# Reading a minibinder's interface with a DUF5615 protein

A tryptophan sits among acidic and nonpolar side chains on a mostly helical surface of the target, a DUF5615 domain-containing protein from Acidithiobacillus. A 72-residue minibinder lays two helices across this site.

Target sequence: MQFLVDAQLPPALARWIRAQGYPARHVADIGMASALDPEIWDRAYGDGAIIITKDEDFATLRTIHPDGPTIIWLRTPNCRRQILLDGFARLWPQMLDRLNQGEMLIELRS

Starting binder: LASIRRFTRYVETAIARIKAALASGRPSRRHARDLEDLLRRLQRMLARYRRRLARLEREAARTGRAADSNNQ

Here is the predicted structure of the unmutated complex.
Amino acid sequence: MQFLVDAQLPPALARWIRAQGYPARHVADIGMASALDPEIWDRAYGDGAIIITKDEDFATLRTIHPDGPTIIWLRTPNCRRQILLDGFARLWPQMLDRLNQGEMLIELRS
Amino acid sequence: LASIRRFTRYVETAIARIKAALASGRPSRRHARDLEDLLRRLQRMLARYRRRLARLEREAARTGRAADSNNQ
Repeated sequence: MQFLVDAQLPPALARWIRAQGYPARHVADIGMASALDPEIWDRAYGDGAIIITKDEDFATLRTIHPDGPTIIWLRTPNCRRQILLDGFARLWPQMLDRLNQGEMLIELRS
Repeated sequence: LASIRRFTRYVETAIARIKAALASGRPSRRHARDLEDLLRRLQRMLARYRRRLARLEREAARTGRAADSNNQ
């Protein structure tokens, strides 16, 4: 299980996930900070990575595309980096449980 | 470039199917609202994809590269 963190989220989130024992990269880490959503989608699917994003476009694509990566859609307001990380950490156990159940689109509200 | 072309066509197809379903009158009122919401999201997405695709194709033409490798 590995993760790809989208550009709107901080690189620190990928570092936090790695600290939990899971491979994780930010799109900037792989030279894709300015990549288009379809490109990120194809890269994640090819790598077997789970996309973590605030962008509703990935969630919409998940509903109409027959194949593709698992999407974690964070529906949080814009907030300071540490508040984002603290909120993500609170949701992490639920998120892992739903991933292990095979959910392909996980919508998370703070 | 090839990814954005493929996804643009996929979104266009989805929009056409939703419009046809709404025009049929068969969906329930609740289902029709869900389809209308999805349609609006897809239309906004398509507009963004088309602008990006047009920019990329202009850049490819200006550099002399053919916009060719997306034929499958």

Every structure and effect described here is computed, not measured. Each trial makes substitutions in the binder and ranks the variant against the running best, initially the starting design. Only a variant that ranks higher is carried forward.

## Around target Thr60 and Asp42

Trial 1 is p.Leu38Phe/p.Arg52Gly, on binder helix 2. Leu38 grazes target Thr60 and Thr63, and Arg52 rests on target Leu36. Predicted binding is flat against the running best. Phe38 settles against target Thr60 and Ile64, while Gly52 hardly reaches Leu36, so a gain and a loss may cancel.

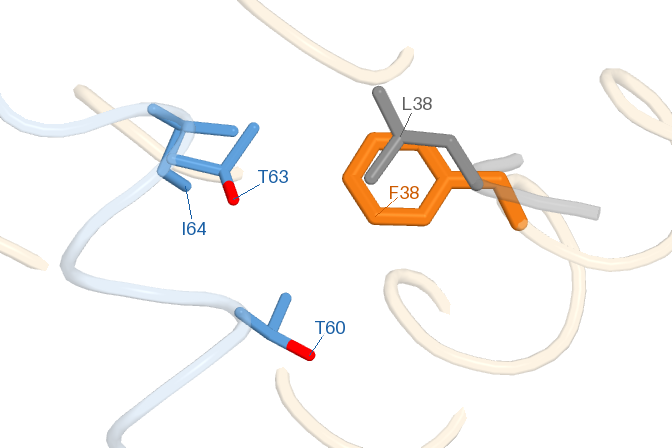
The p.Leu38Phe substitution, with the old side chain gray, the new one orange, and target Thr60, Thr63 and Ile64 blue. Throughout, dashed lines are the polar contacts of just the one model drawn; the text goes by what most predictions agree on, which may be fewer bonds.

Trial 2 is p.Ser3Leu/p.Asp37His. Ser3, on helix 1, lies against target Pro38 and Glu39 and hydrogen-bonds to Asp42; binder Asp37 has no lasting target contact. Modelled in the complex, the variant seems no different as a binder. Leu3 trades the hydrogen bond for packing, perhaps evenly. His37 stays unengaged, and binder Arg41 gains a salt bridge to target Asp57.

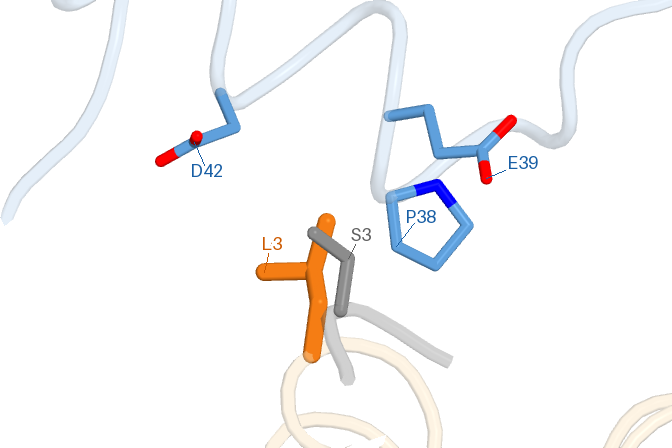
The p.Ser3Leu substitution beside target Pro38, Glu39 and Asp42.

Trial 3, p.Arg6Lys, replaces a helix 1 residue that forms a salt bridge with target Asp42. Bearing this substitution, the binder is predicted to bind with unchanged strength. Lysine keeps the bridge, suggesting that either positive side chain serves.

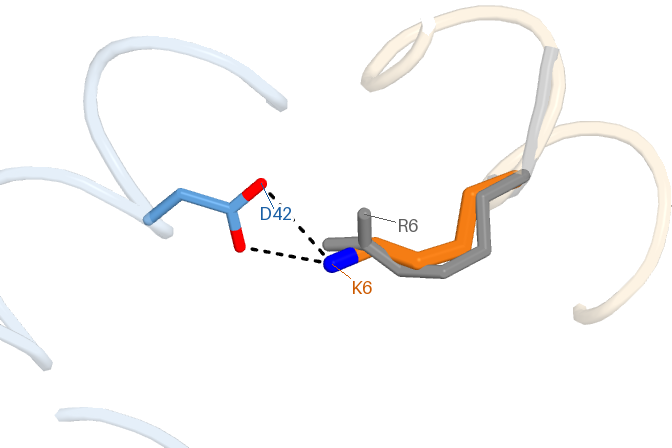
The p.Arg6Lys substitution beside target Asp42.

Trial 4, p.Phe7Trp, enlarges the helix 1 ring that nestles among target Pro38, Trp41, Leu61 and His65. Following the substitution, the modelled complex is about equally stable. Trp7 keeps those partners and hydrogen-bonds to target Asp42. Binder Leu38 gains packing against target Thr63 and Ile64, but Ser3 leaves target Pro38, possibly offsetting the gains.

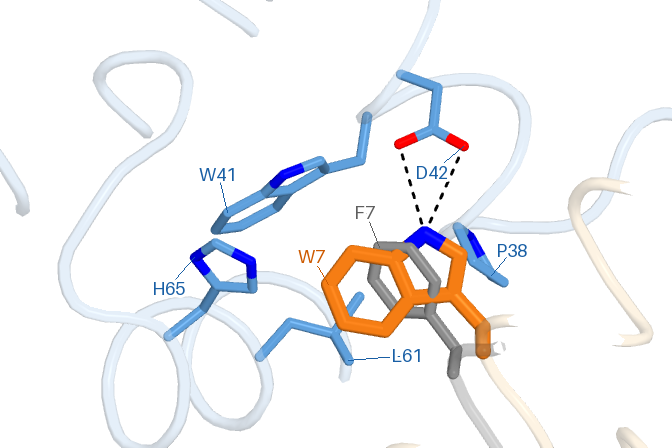
The p.Phe7Trp substitution among target Pro38, Trp41, Asp42, Leu61 and His65.

Trial 5 assesses p.Leu38Met, where leucine brushes target Thr60 and Thr63. Predicted binding is on par with that of the running best. Methionine touches the same pair just as lightly, which probably explains the tie.

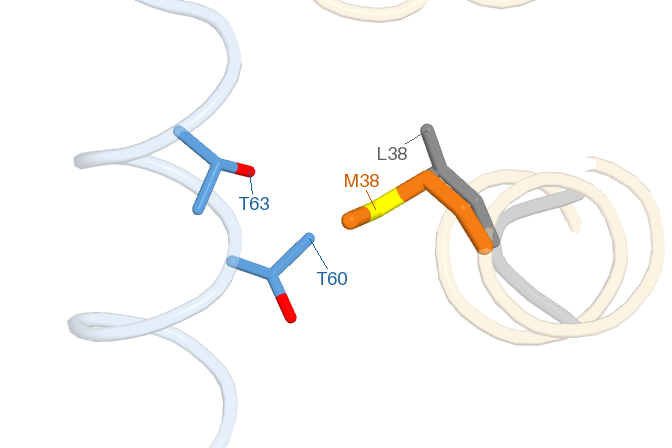
The p.Leu38Met substitution beside target Thr60 and Thr63.

## Around target His65 and Pro38, and outside the site

Trial 6 is p.Leu1His/p.Tyr10His. Leu1, at the binder's tip, skims target Glu39, and Tyr10, on helix 1, leans on target His65. Between the running best and the variant, the prediction favors neither. His1 remains peripheral, and His10 meets target Ile64 as well as His65, with no evident benefit.

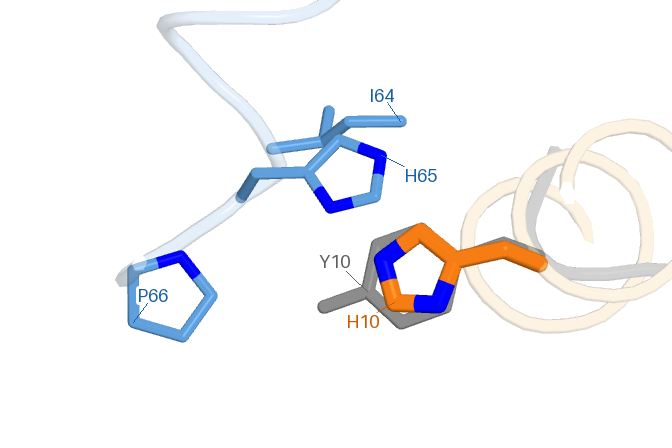
The p.Tyr10His substitution beside target Ile64, His65 and Pro66.

Trial 7, p.Tyr10Ile, replaces the same tyrosine against target His65. Predicted binding goes up, and Ile10 joins the running best. Its partner is still His65, so the contacts do not explain the gain. A compact, nonpolar side chain may fit here better than a ring bearing polar groups.

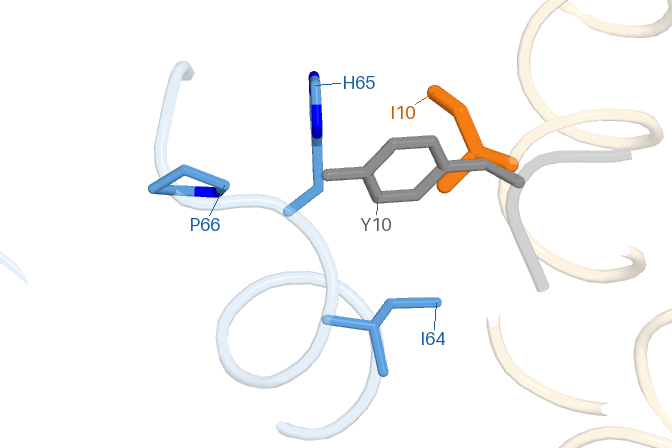
The p.Tyr10Ile substitution beside target Ile64, His65 and Pro66.

Trial 8, p.Ile4Lys, alters a helix 1 residue lying against target Leu36, Pro38 and Glu39. In the modelled complex, the variant appears to be a weaker binder. Lys4 retains only Leu36, and binder Ser3 loses its packing against target Pro38 and Glu39. A charge probably suits this nonpolar leucine and proline patch poorly, unsettling the start of the helix.

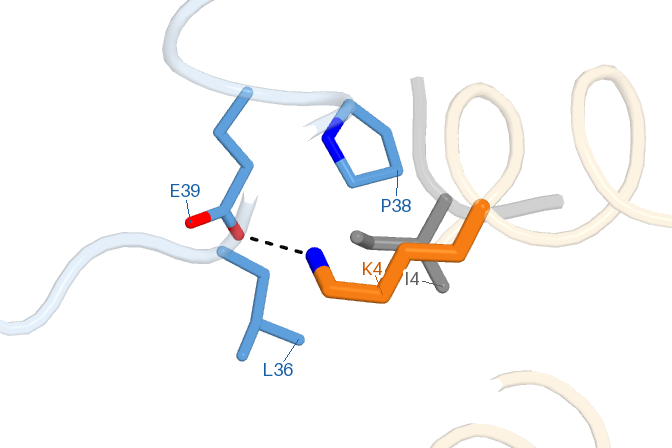
The p.Ile4Lys substitution beside target Leu36, Pro38 and Glu39.

Trial 9, p.Ser3His, returns to the serine that touches target Pro38 and Glu39 and hydrogen-bonds to Asp42. With histidine there, the binder is expected to bind about as strongly as before. His3 preserves these interactions and adds packing against Asp42, so extra bulk alone seems to offer little.

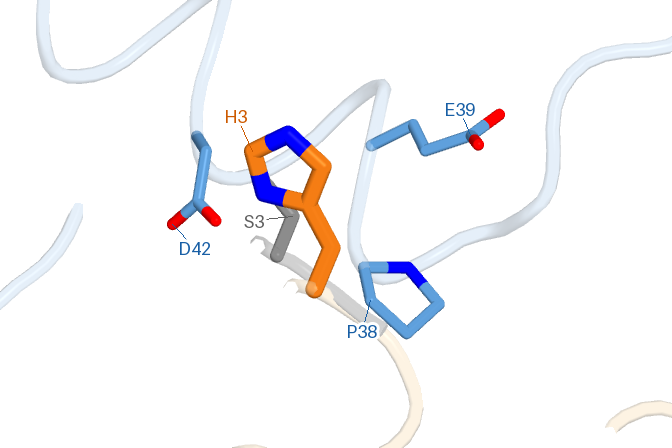
The p.Ser3His substitution beside target Pro38, Glu39 and Asp42.

Trial 10, p.Ala61Ile, changes a helix 2 alanine with no persistent target contact. After the substitution, the complex is predicted to be equally stable. Isoleucine finds no partner either, the likely reason that it makes no difference.

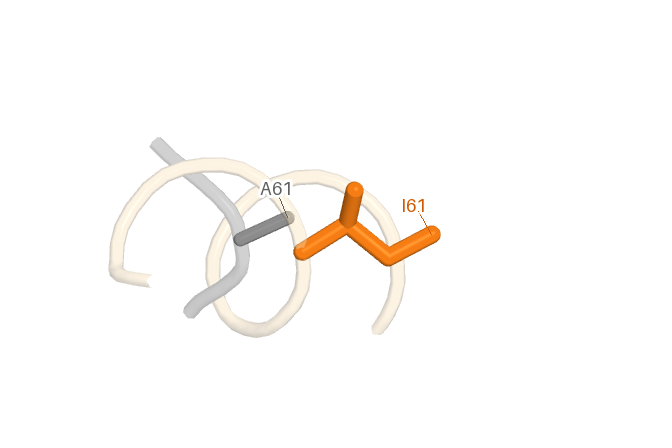
The p.Ala61Ile substitution, with no target residue near enough to draw.

## Around target Glu56 and Asp57

Trial 11 is p.Ser3Leu/p.Arg48Lys. Ser3 contacts target Pro38, Glu39 and Asp42, while Arg48, on helix 2, forms a salt bridge with target Asp57. The variant's computed binding is level with that of the running best. Leu3 covers the same residues without serine's hydrogen bond, and Lys48 keeps the bridge, so the exchange looks even.

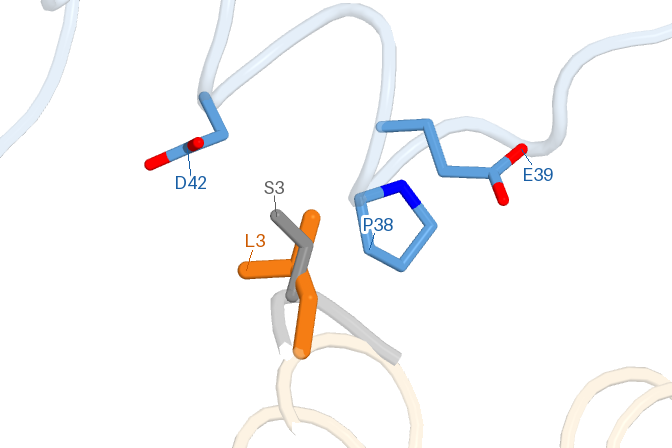
The p.Ser3Leu substitution near target Pro38, Glu39 and Asp42.

Trial 12, p.Ser3Leu/p.Met45Leu, changes that serine along with a helix 2 methionine spanning target Asp57, Thr60 and Leu61. Neither the variant nor the running best is the better predicted binder. Leu3 again swaps a hydrogen bond for packing, and Leu45 reaches only Asp57. Methionine's full reach may be dispensable.

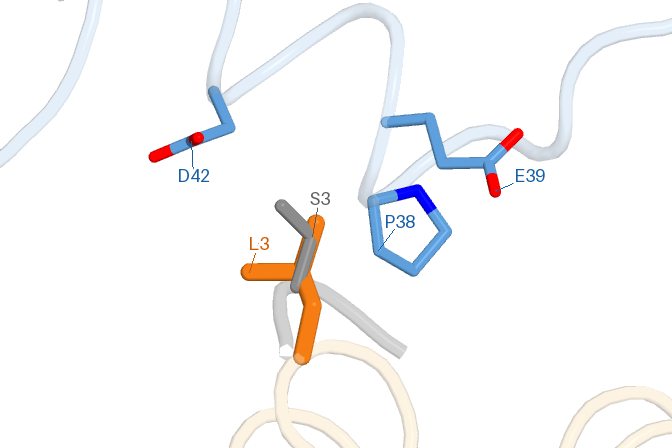
The p.Ser3Leu substitution with target Pro38, Glu39 and Asp42.

Trial 13 makes p.Arg48Lys alone, at the salt bridge to target Asp57. Predicted binding rises, and Lys48 is carried forward with Ile10. Lysine holds the bridge and also rests against target Leu36. That added contact may account for the gain, since it is not seen in the tie of trial 11.

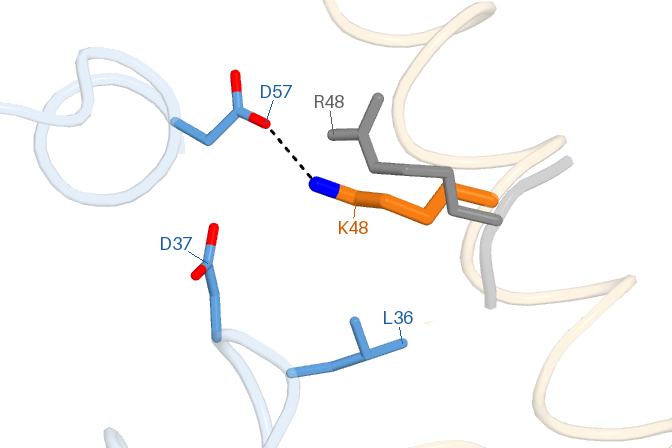
The p.Arg48Lys substitution beside target Leu36, Asp37 and Asp57.

Trial 14, p.Met45His, replaces the methionine lying across target Asp57, Thr60 and Leu61. Modelled with the target, this variant seems a weaker binder. His45 touches the same residues. Since leucine is tolerated despite its shorter reach, nonpolar character probably matters more than coverage, and a polar ring is costly to bury.

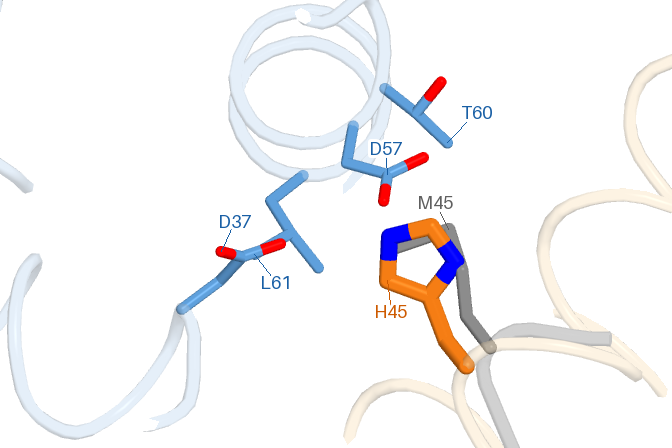
The p.Met45His substitution beside target Asp37, Asp57, Thr60 and Leu61.

Trial 15 is p.Arg41Glu/p.Tyr49Ile, on helix 2. Arg41 lies against target Glu56 in a salt bridge, and Tyr49 rests on target Pro38. Bearing both substitutions, the binder is predicted to bind far less strongly. Glu41 faces the like charges of target Glu56 and Asp57, Ile49 has no stable partner, and binder Ser3 loses its packing against target Pro38 and Glu39. Repulsion and lost packing are both plausible causes, and this trial cannot separate them.

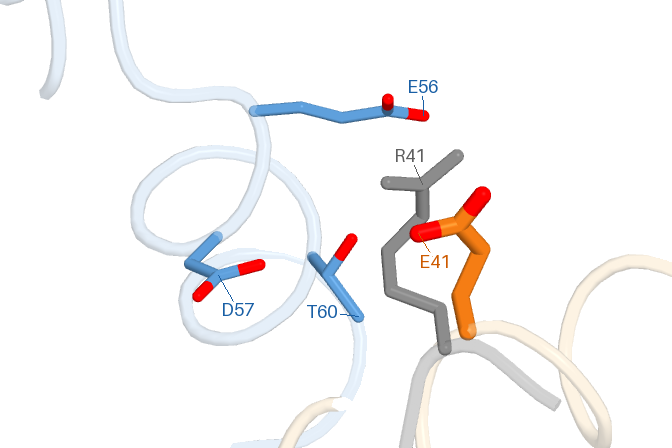
The p.Arg41Glu substitution beside target Glu56, Asp57 and Thr60.

## From target Leu36 across to Thr60

Trial 16 is p.Ser3Leu/p.Arg52Asn. Ser3 lies against target Pro38, Glu39 and Asp42, hydrogen-bonding to the last. Arg52 touches target Leu36 and, in the running best, forms a salt bridge with Glu39. Following these substitutions, the modelled complex is more stable, and both are kept.

Leu3 and Asn52 retain the packing but give up both polar interactions, and binder Ile4 leaves target Glu39. The contacts offer no clear explanation, and neither substitution can take the credit alone.

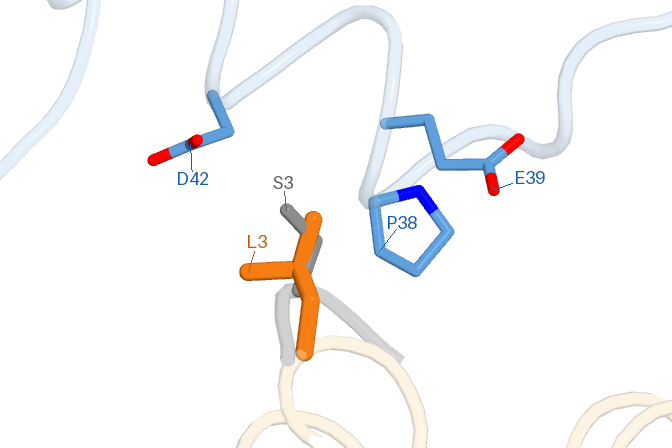
The p.Ser3Leu substitution alongside target Pro38, Glu39 and Asp42.

Trial 17 assesses p.Met45Leu by itself, where methionine meets target Asp57, Thr60 and Leu61. Expected binding is on par with that of the running best, so Met45 stays. Leu45 touches only Asp57, and binder Arg41 loses a hydrogen bond to target Thr60. Again, a shorter nonpolar side chain seems sufficient.

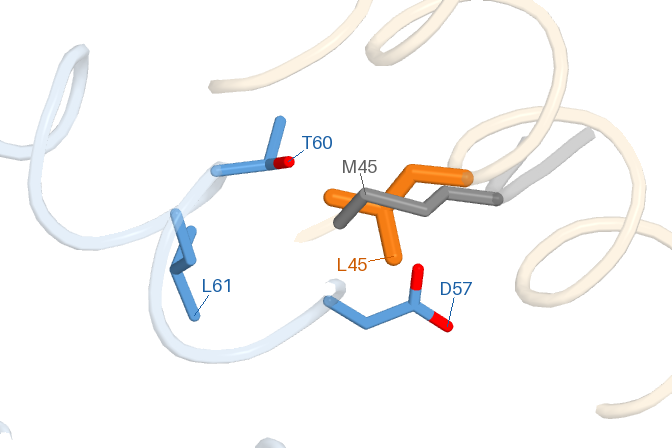
The p.Met45Leu substitution beside target Asp57, Thr60 and Leu61.

Trial 18 is p.Ile4Pro/p.Leu42Ala. Ile4 rests on target Leu36 and Pro38, and Leu42, on helix 2, on target Thr60 and Ile64. Of the two designs, the better predicted binder is the variant, which becomes the running best. Pro4 only grazes Leu36 and Ala42 only grazes Thr60, but binder Val11 now meets target Ile64. Smaller side chains may let the helices settle differently, and proline is often tolerated in a helix's first turn. The separate contributions are unknown.

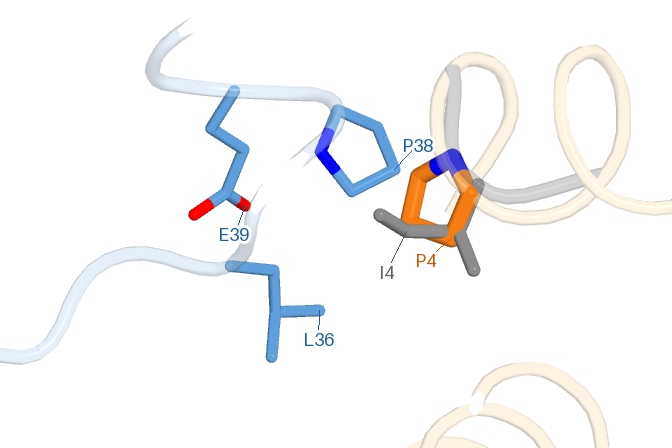
The p.Ile4Pro substitution beside target Leu36, Pro38 and Glu39.

## The whole interface

The overall best carries p.Ser3Leu/p.Ile4Pro/p.Tyr10Ile/p.Leu42Ala/p.Arg48Lys/p.Arg52Asn. It ranks far above the start in predicted binding, and its interface is modelled with confidence.

Final binder: LALPRRFTRIVETAIARIKAALASGRPSRRHARDLEDLLRRAQRMLAKYRRNLARLEREAARTGRAADSNNQ

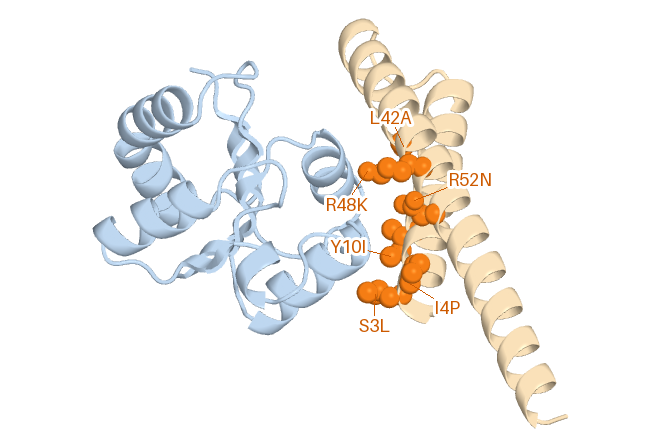
The final complex, with the target pale blue, the binder pale orange, and side chains that differ from the start as orange spheres.

The predictions favor a nonpolar center flanked by positive charges. At the center, binder position 7 takes phenylalanine or tryptophan against target Trp41 and its neighbors, and position 45 takes methionine or leucine. Isoleucine is the preferred residue tried at position 10, against target His65. Binder Val11, Ala14 and Leu38 gather around target Ile64, Leu3 and Tyr49 cover target Pro38, and Asn52 meets target Leu36. Proline at binder position 4 and alanine at 42 are favored as a pair, as are Leu3 and Asn52.

Around this center, binder Arg6 pairs with target Asp42, where lysine also serves. Binder Arg41 and Arg44 pair with target Glu56, and Lys48 with target Asp37 and Asp57.

The predictions disfavor lysine at binder position 4, histidine at 45, and an acid at 41 combined with the loss of Tyr49. They give little reason to add bulk for its own sake: suitable chemistry and fit appear to matter more than extra contacts.